Engineer: How does a minibinder hold a helical surface where a few hydrophobic side chains lie among many charges of both signs? The target is aspartyl-tRNA amidotransferase from Chloroflexota, possibly one domain of it.

Target: MALKDKIQENLWAATKRQEKTYVAILRLLLADIKNIEIAEHKPVDDTKVAEIINKQIRRHRESIEAFKQGNRSDLVSQEEAELKILMEFLPKQMSHDEIVAAAHQAIEIVGAKSPNDKGKVMSQLMPQLKGKADGREASDIVSQLLATI

Starting binder: MIEERIKEKLIEEFGLPKDPEIYVEKFQPIPKFEMYKLKAIYELDDGGDTDEEVAYYYALVNNKTGKIAFSRGYYYR

The predicted pose of the binder on its target:
Amino acid sequence: MALKDKIQENLWAATKRQEKTYVAILRLLLADIKNIEIAEHKPVDDTKVAEIINKQIRRHRESIEAFKQGNRSDLVSQEEAELKILMEFLPKQMSHDEIVAAAHQAIEIVGAKSPNDKGKVMSQLMPQLKGKADGREASDIVSQLLATI
Amino acid sequence: MIEERIKEKLIEEFGLPKDPEIYVEKFQPIPKFEMYKLKAIYELDDGGDTDEEVAYYYALVNNKTGKIAFSRGYYYR
């Protein structure tokens, strides 16, 4: 079953059970998917849907950080509830250790010697991570590894 | 000017439909951030009857960097 179809089926059950937060988040997610399909003139696949979910997860994490700095635990709780729902639909992600291993391999393949080589490393690494890992996390890991060479 | 930036960023970040009505109201600030409550009114066209959607957001403007972060508020209808 395609990930988009799973999201749609869950929107339909949540609507029947009047689960307002689920309905709100899944409608937003489907709207983002539809906007991408319109812009690219083609259906999205599971890889693209996962990228959309990861973008929304990143947005929620940024809001949580800001609300924590502002001591707004009520808003933090709301954001965390929405984040939890998004994570239910995210395909299995690479672990931190798996990302580190892939980053090491990319560094060796391109022969990286310094932080100036980060662009080459990321170009080698990112195709392997599409839909399976957060690009920001991978970028931070690469920077950290290059700083220790 | 900050209100215009907030409206532009909101439309971009959430892919709002054409010609949304966006109202910006300054809200109680929090440490390090100016905070705004936003009301966006737009039409969803998903076939058949067009439904008007009202969505609420918070905009957090970092006092030091000027960066704008958004939180989606609750859906009121």

Analyst: It has to cover the nonpolar patches while leaving the charges solvated or paired. All structures and outcomes here are a model's predictions, plausible but untested by experiment. Each design is compared with the parent sequence, the best so far.

Engineer: What does E13Y+Y75N+R77Y do?

Analyst: Predicted binding is about the same, so the parent sequence stays. Tyr13 trades a salt bridge to target Arg59 for packing against it. Asn75 leaves target Ala24, which binder Arg72 now covers, perhaps compensating.

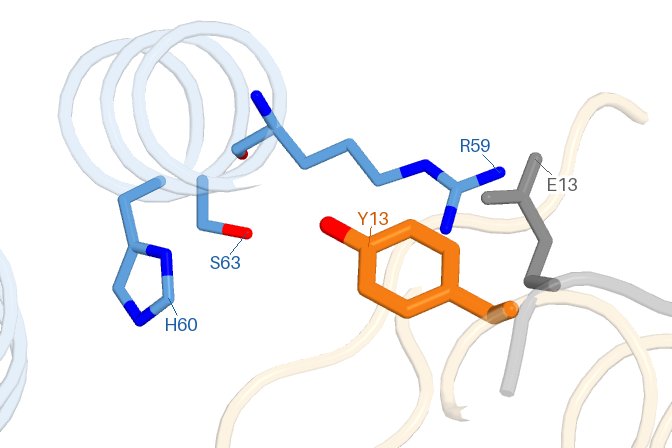
E13Y beside target Arg59, His60 and Ser63, with the old side chain gray, the new orange and target residues blue. Dashes in these pictures mark polar contacts in a single prediction; the text follows the consensus of the predictions, so the two can differ.

Engineer: And E13D+I30V+A69N?

Analyst: That is a better predicted binder and becomes the parent sequence. The binder shifts, and strand residue Asn69 hydrogen-bonds to target Glu62 and the Arg59 backbone, where alanine had no lasting contact. Position 30 moves from target Gly70 and Arg72 to Ala66 and Gln69, while Asp13 disengages. The new hydrogen bonds may help, but no mutation is isolated.

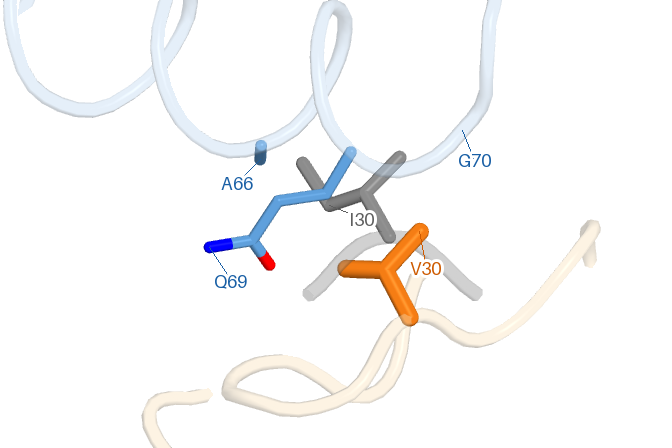
I30V with target Ala66, Gln69 and Gly70, the old binder overlaid on the new pose.

Engineer: What about P20A+V30I+N69A+R77N?

Analyst: It is a poorer predicted binder. Ile30 meets target Ala66, Phe67 and Gly70, but Ala69 cannot make asparagine's hydrogen bonds, and binder Lys32 loses its salt bridge to target Glu65. Those losses may outweigh the packing.

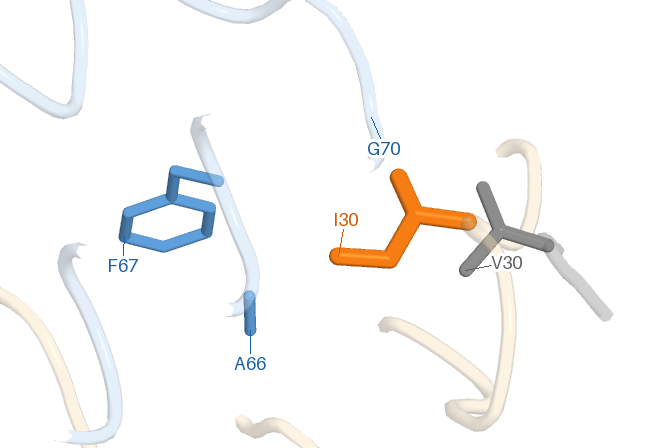
V30I with target Ala66, Phe67 and Gly70.

Engineer: P31D+N69A+R77D?

Analyst: Again a poorer predicted binder. Loop residue Asp31 only grazes target Gln69, where proline rested, and Ala69 exchanges hydrogen bonds for contact with target Ser63. Either could be responsible.

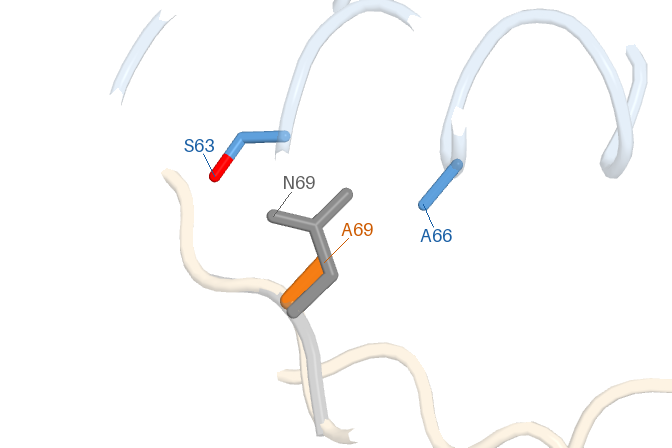
N69A with target Ser63 and Ala66.

Engineer: What does P31N do alone?

Analyst: It gives a poorer predicted binder, although Asn31 adds a hydrogen bond to target Gln69. The binder shifts and loses the salt bridge to target Glu65. Proline's rigid ring may hold the loop in a useful shape.

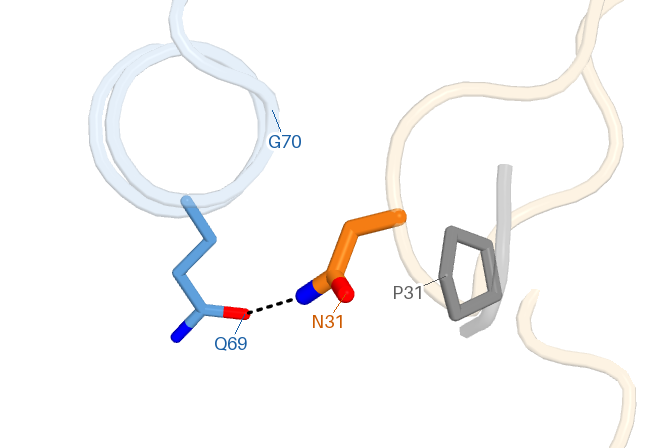
P31N with target Gln69 and Gly70.

Engineer: How about F27D+N69Q+R77T?

Analyst: A comparable predicted binder, so it is not kept. Asp27 pairs with target Arg72, and Gln69 hydrogen-bonds to target Ser63 instead of Glu62. The bridge to target Glu65 disappears, so gains and losses may cancel.

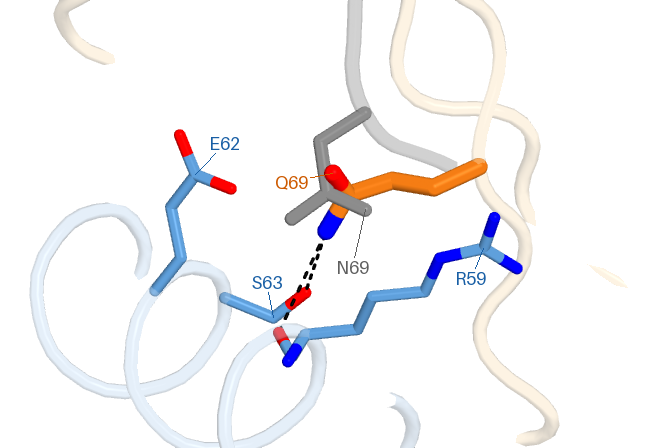
N69Q with target Arg59, Glu62 and Ser63.

Engineer: And F33M+M35E+L60M?

Analyst: These strand mutations make a better predicted binder and carry forward. Glu35 leaves target Ala66 and Phe67 for a salt bridge with target Arg72, while Met60 covers both vacated residues. Met33 lies against target Gln69, and in the shifted pose binder Asp13 engages target Arg59. Together they plausibly match charge to charge and a flexible hydrophobic chain to the nonpolar patch.

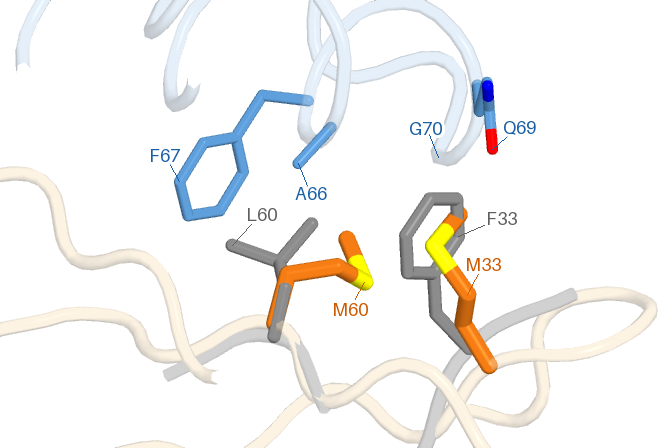
F33M+L60M with target Ala66, Phe67, Gln69 and Gly70.

Engineer: What does P31N do in this parent sequence?

Analyst: It yields a much poorer predicted binder. Pro31 has no persistent contact here, and Asn31 merely brushes target Gly70 and Asn71. Yet binder Asp13 loses its salt bridge and binder Met60 slips off target Ala66, again suggesting a structural role for proline.

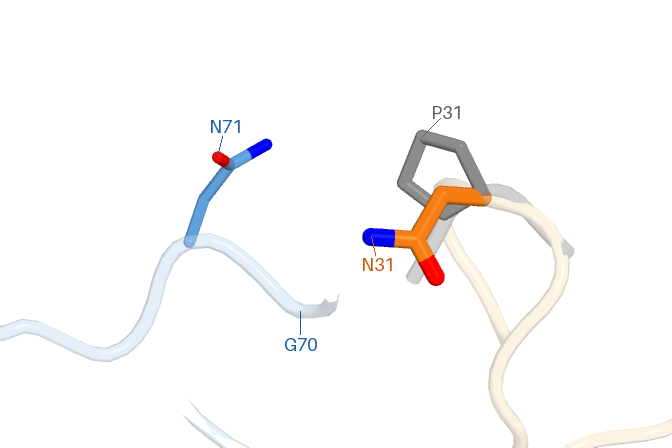
P31N with target Gly70 and Asn71.

Engineer: S71Y?

Analyst: The result is a poorer predicted binder. On its strand, Ser71 fits against target Phe67 and Leu75 while hydrogen-bonding to target Gln78 and Glu79. Tyrosine keeps the nonpolar contacts but loses both bonds, and its bulk probably causes the accompanying shift.

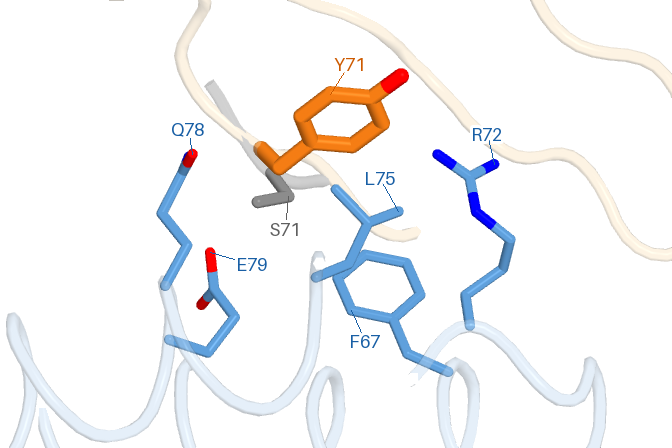
S71Y with target Phe67, Leu75, Gln78 and Glu79.

Engineer: Y75D?

Analyst: This one is a better predicted binder and is kept. Tyrosine leans on target Lys20, whereas Asp75 forms a salt bridge with it from the same loop. With no other contact changing, charge pairing is the likely reason.

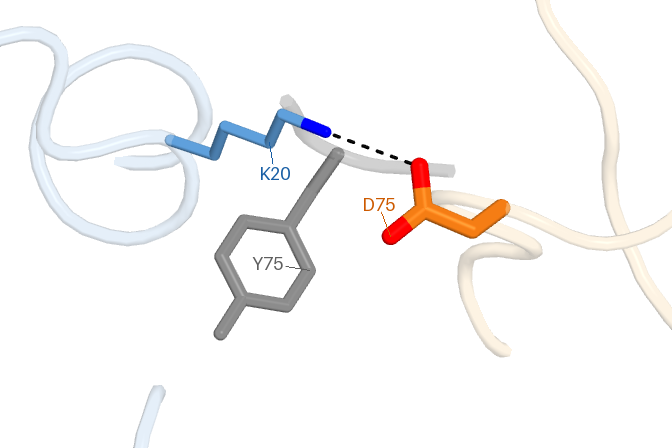
Y75D with target Lys20.

Engineer: What comes of D13G+N69Q+R72K?

Analyst: A far poorer predicted binder. Gly13 stops packing against target Arg59, and Lys72 against target Ala24, though both keep their backbone hydrogen bonds. Gln69 retains its neighbors and adds a bond to the target Ser63 backbone. Lost packing may matter, and glycine may also loosen the binder's helix.

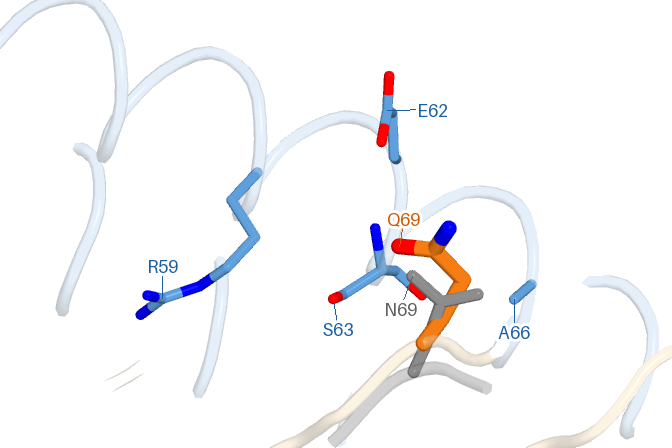
N69Q with target Arg59, Glu62, Ser63 and Ala66.

Engineer: And G15A+R72Y+D75N?

Analyst: That too is a much poorer predicted binder. Ala15 reaches target Ala31 and Tyr72 preserves arginine's contacts, but neutral Asn75 releases target Lys20. Binder Tyr58 and Met60 also lose target Phe67 and Ala66, respectively. The missing salt bridge is one suspect among several.

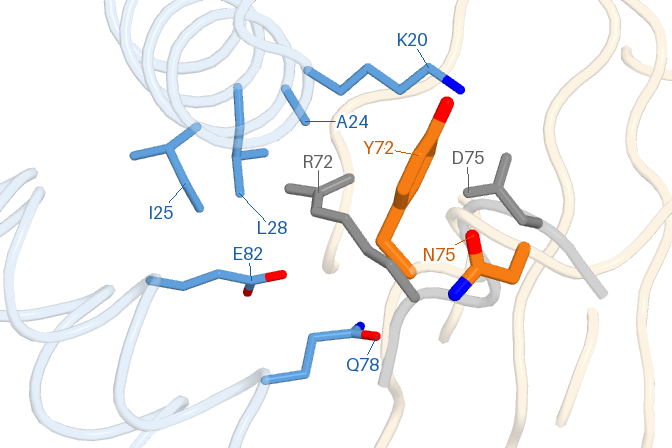
R72Y+D75N with target Lys20, Ala24 and Gln78.

Engineer: F14M+M60F+R72M+Y74E?

Analyst: It is a far poorer predicted binder and cannot be placed reliably, so its contacts are unknown. In the parent sequence, Met60 covers the nonpolar patch and Tyr74 hydrogen-bonds to target Glu82. A glutamate there could be repelled.

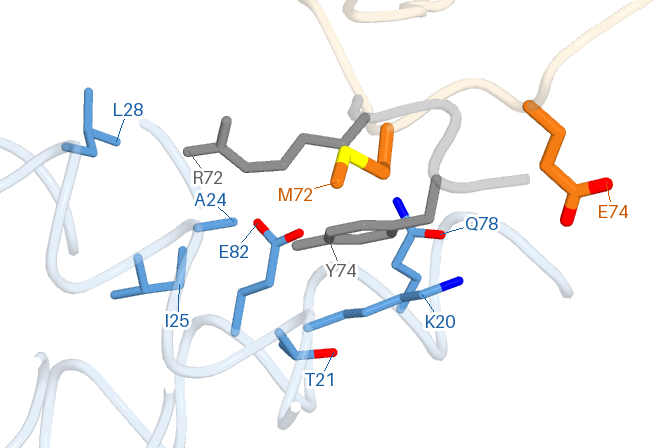
R72M+Y74E overlaid on the earlier pose, with target Thr21, Ala24, Gln78 and Glu82.

Engineer: What about E35Y+D46E+F70R?

Analyst: Another much poorer predicted binder, with an uncertain position on the target. Tyr35 removes the charge that pairs with target Arg72, and Arg70 replaces a residue making a backbone hydrogen bond to target Ser63. The cause cannot be singled out.

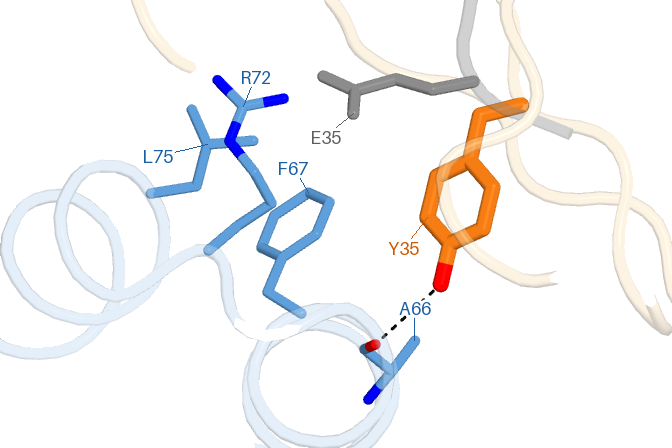
E35Y with target Ala66, Phe67, Arg72 and Leu75.

Engineer: D13L+Y58H+R72K?

Analyst: This design is a far poorer predicted binder, also without a trustworthy placement. The original residues contact target Arg59, the Phe67 and Leu75 pair, and Ala24, respectively. Smaller, more polar histidine may cover that pair badly, but this is conjecture.

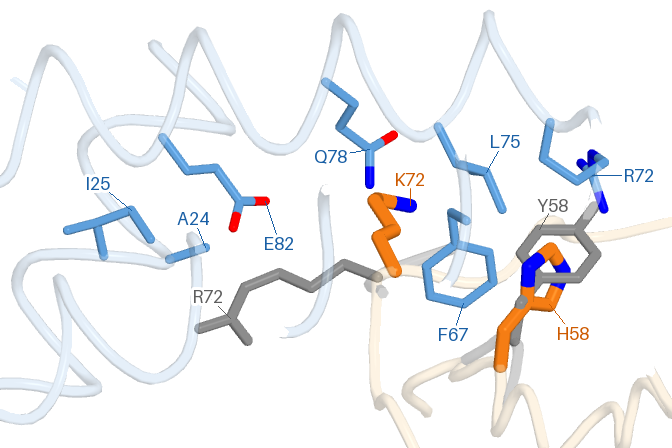
Y58H+R72K overlaid on the earlier pose, with target Ala24, Phe67, Leu75 and Gln78.

Engineer: And G15A+P29E+D46E+K67R?

Analyst: It is a better predicted binder and the new parent sequence. Ala15 sets a methyl group against target Ala31, and the longer Glu46 forms a salt bridge with target Arg27, which aspartate scarcely reaches. Glu29 makes no lasting contact, and Arg67 gives up a bridge to target Glu62. G15A and D46E each also occur in much poorer designs, so credit stays with the combination.

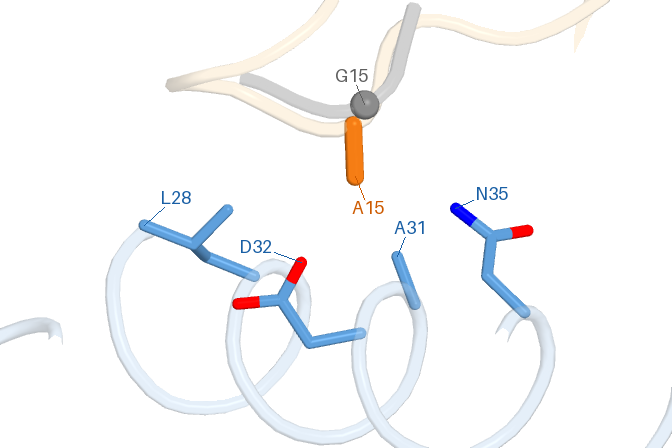
G15A with target Leu28, Ala31, Asp32 and Asn35.

Engineer: E34T+T50K+N69H+S71A?

Analyst: Predicted binding is roughly unchanged, and the parent sequence stands. His69 keeps asparagine's neighbors, while Thr34 and Lys50 stay off the target. Ala71 retains serine's packing without its hydrogen bonds. Small size may matter more there than the hydroxyl, though new contacts elsewhere could compensate.

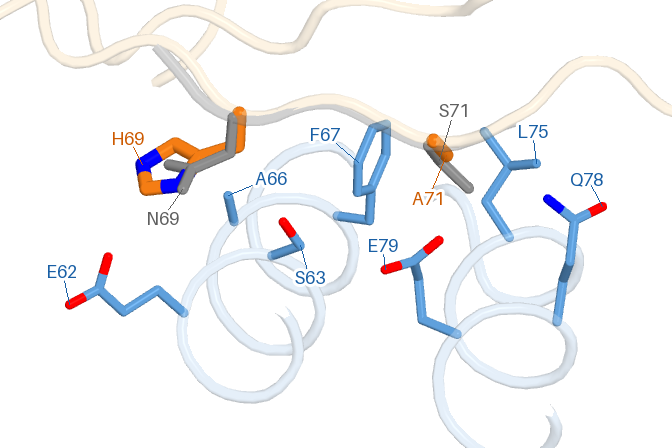
N69H+S71A with target Glu62, Ser63, Phe67, Gln78 and Glu79.

Engineer: What about R67K?

Analyst: It is an equivalent predicted binder and is not adopted. Lys67 regains the salt bridge to target Glu62 while binder Glu46 loses its bridge to target Arg27, apparently an even trade.

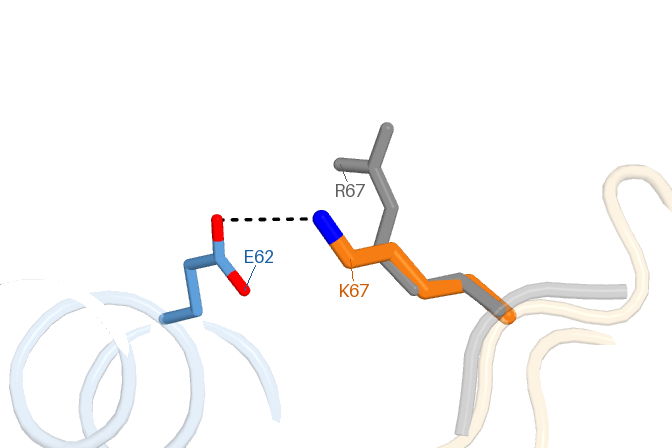
R67K with target Glu62.

Engineer: Which design comes out best?

Analyst: The one accumulating E13D+I30V+A69N, F33M+M35E+L60M, Y75D and G15A+P29E+D46E+K67R. It is a far better predicted binder than the start, with a confidently modelled interface.

Final binder: MIEERIKEKLIEDFALPKDPEIYVEKFQEVPKMEEYKLKAIYELDEGGDTDEEVAYYYAMVNNKTGRINFSRGYDYR

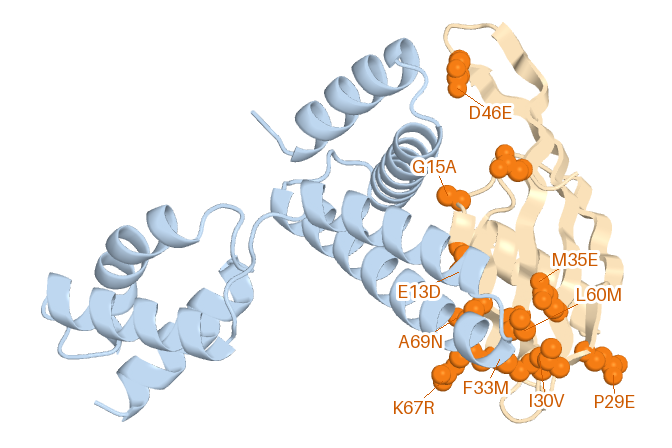
The final complex, with the target pale blue, the binder pale orange and side chains that differ from the start as orange spheres.

Engineer: So what does this target want?

Analyst: The predictions favor a packed center with acidic partners around it. Binder Tyr58 and Met60 cover the target's Ala66, Phe67 and Leu75 patch, beside a small residue at binder position 71 and a polar one at 69. Binder Phe70 and Arg72 make backbone hydrogen bonds to target Ser63 and Gln78, and binder Tyr74 bonds to target Glu82.

Around them, binder Glu12 and Asp13 pair with target Arg59, Glu35 with target Arg72, Glu46 with target Arg27, and Asp75 with target Lys20. Only that last pairing is supported by a gain from a single mutation.

The predictions disfavor tyrosine at binder position 71 and replacing binder Pro31, even where it makes no contact. Designs that replace binder Tyr58, Arg72 or Tyr74, or remove the acid from Asp13, Glu35 or Asp75, all fare much worse, though always alongside other mutations.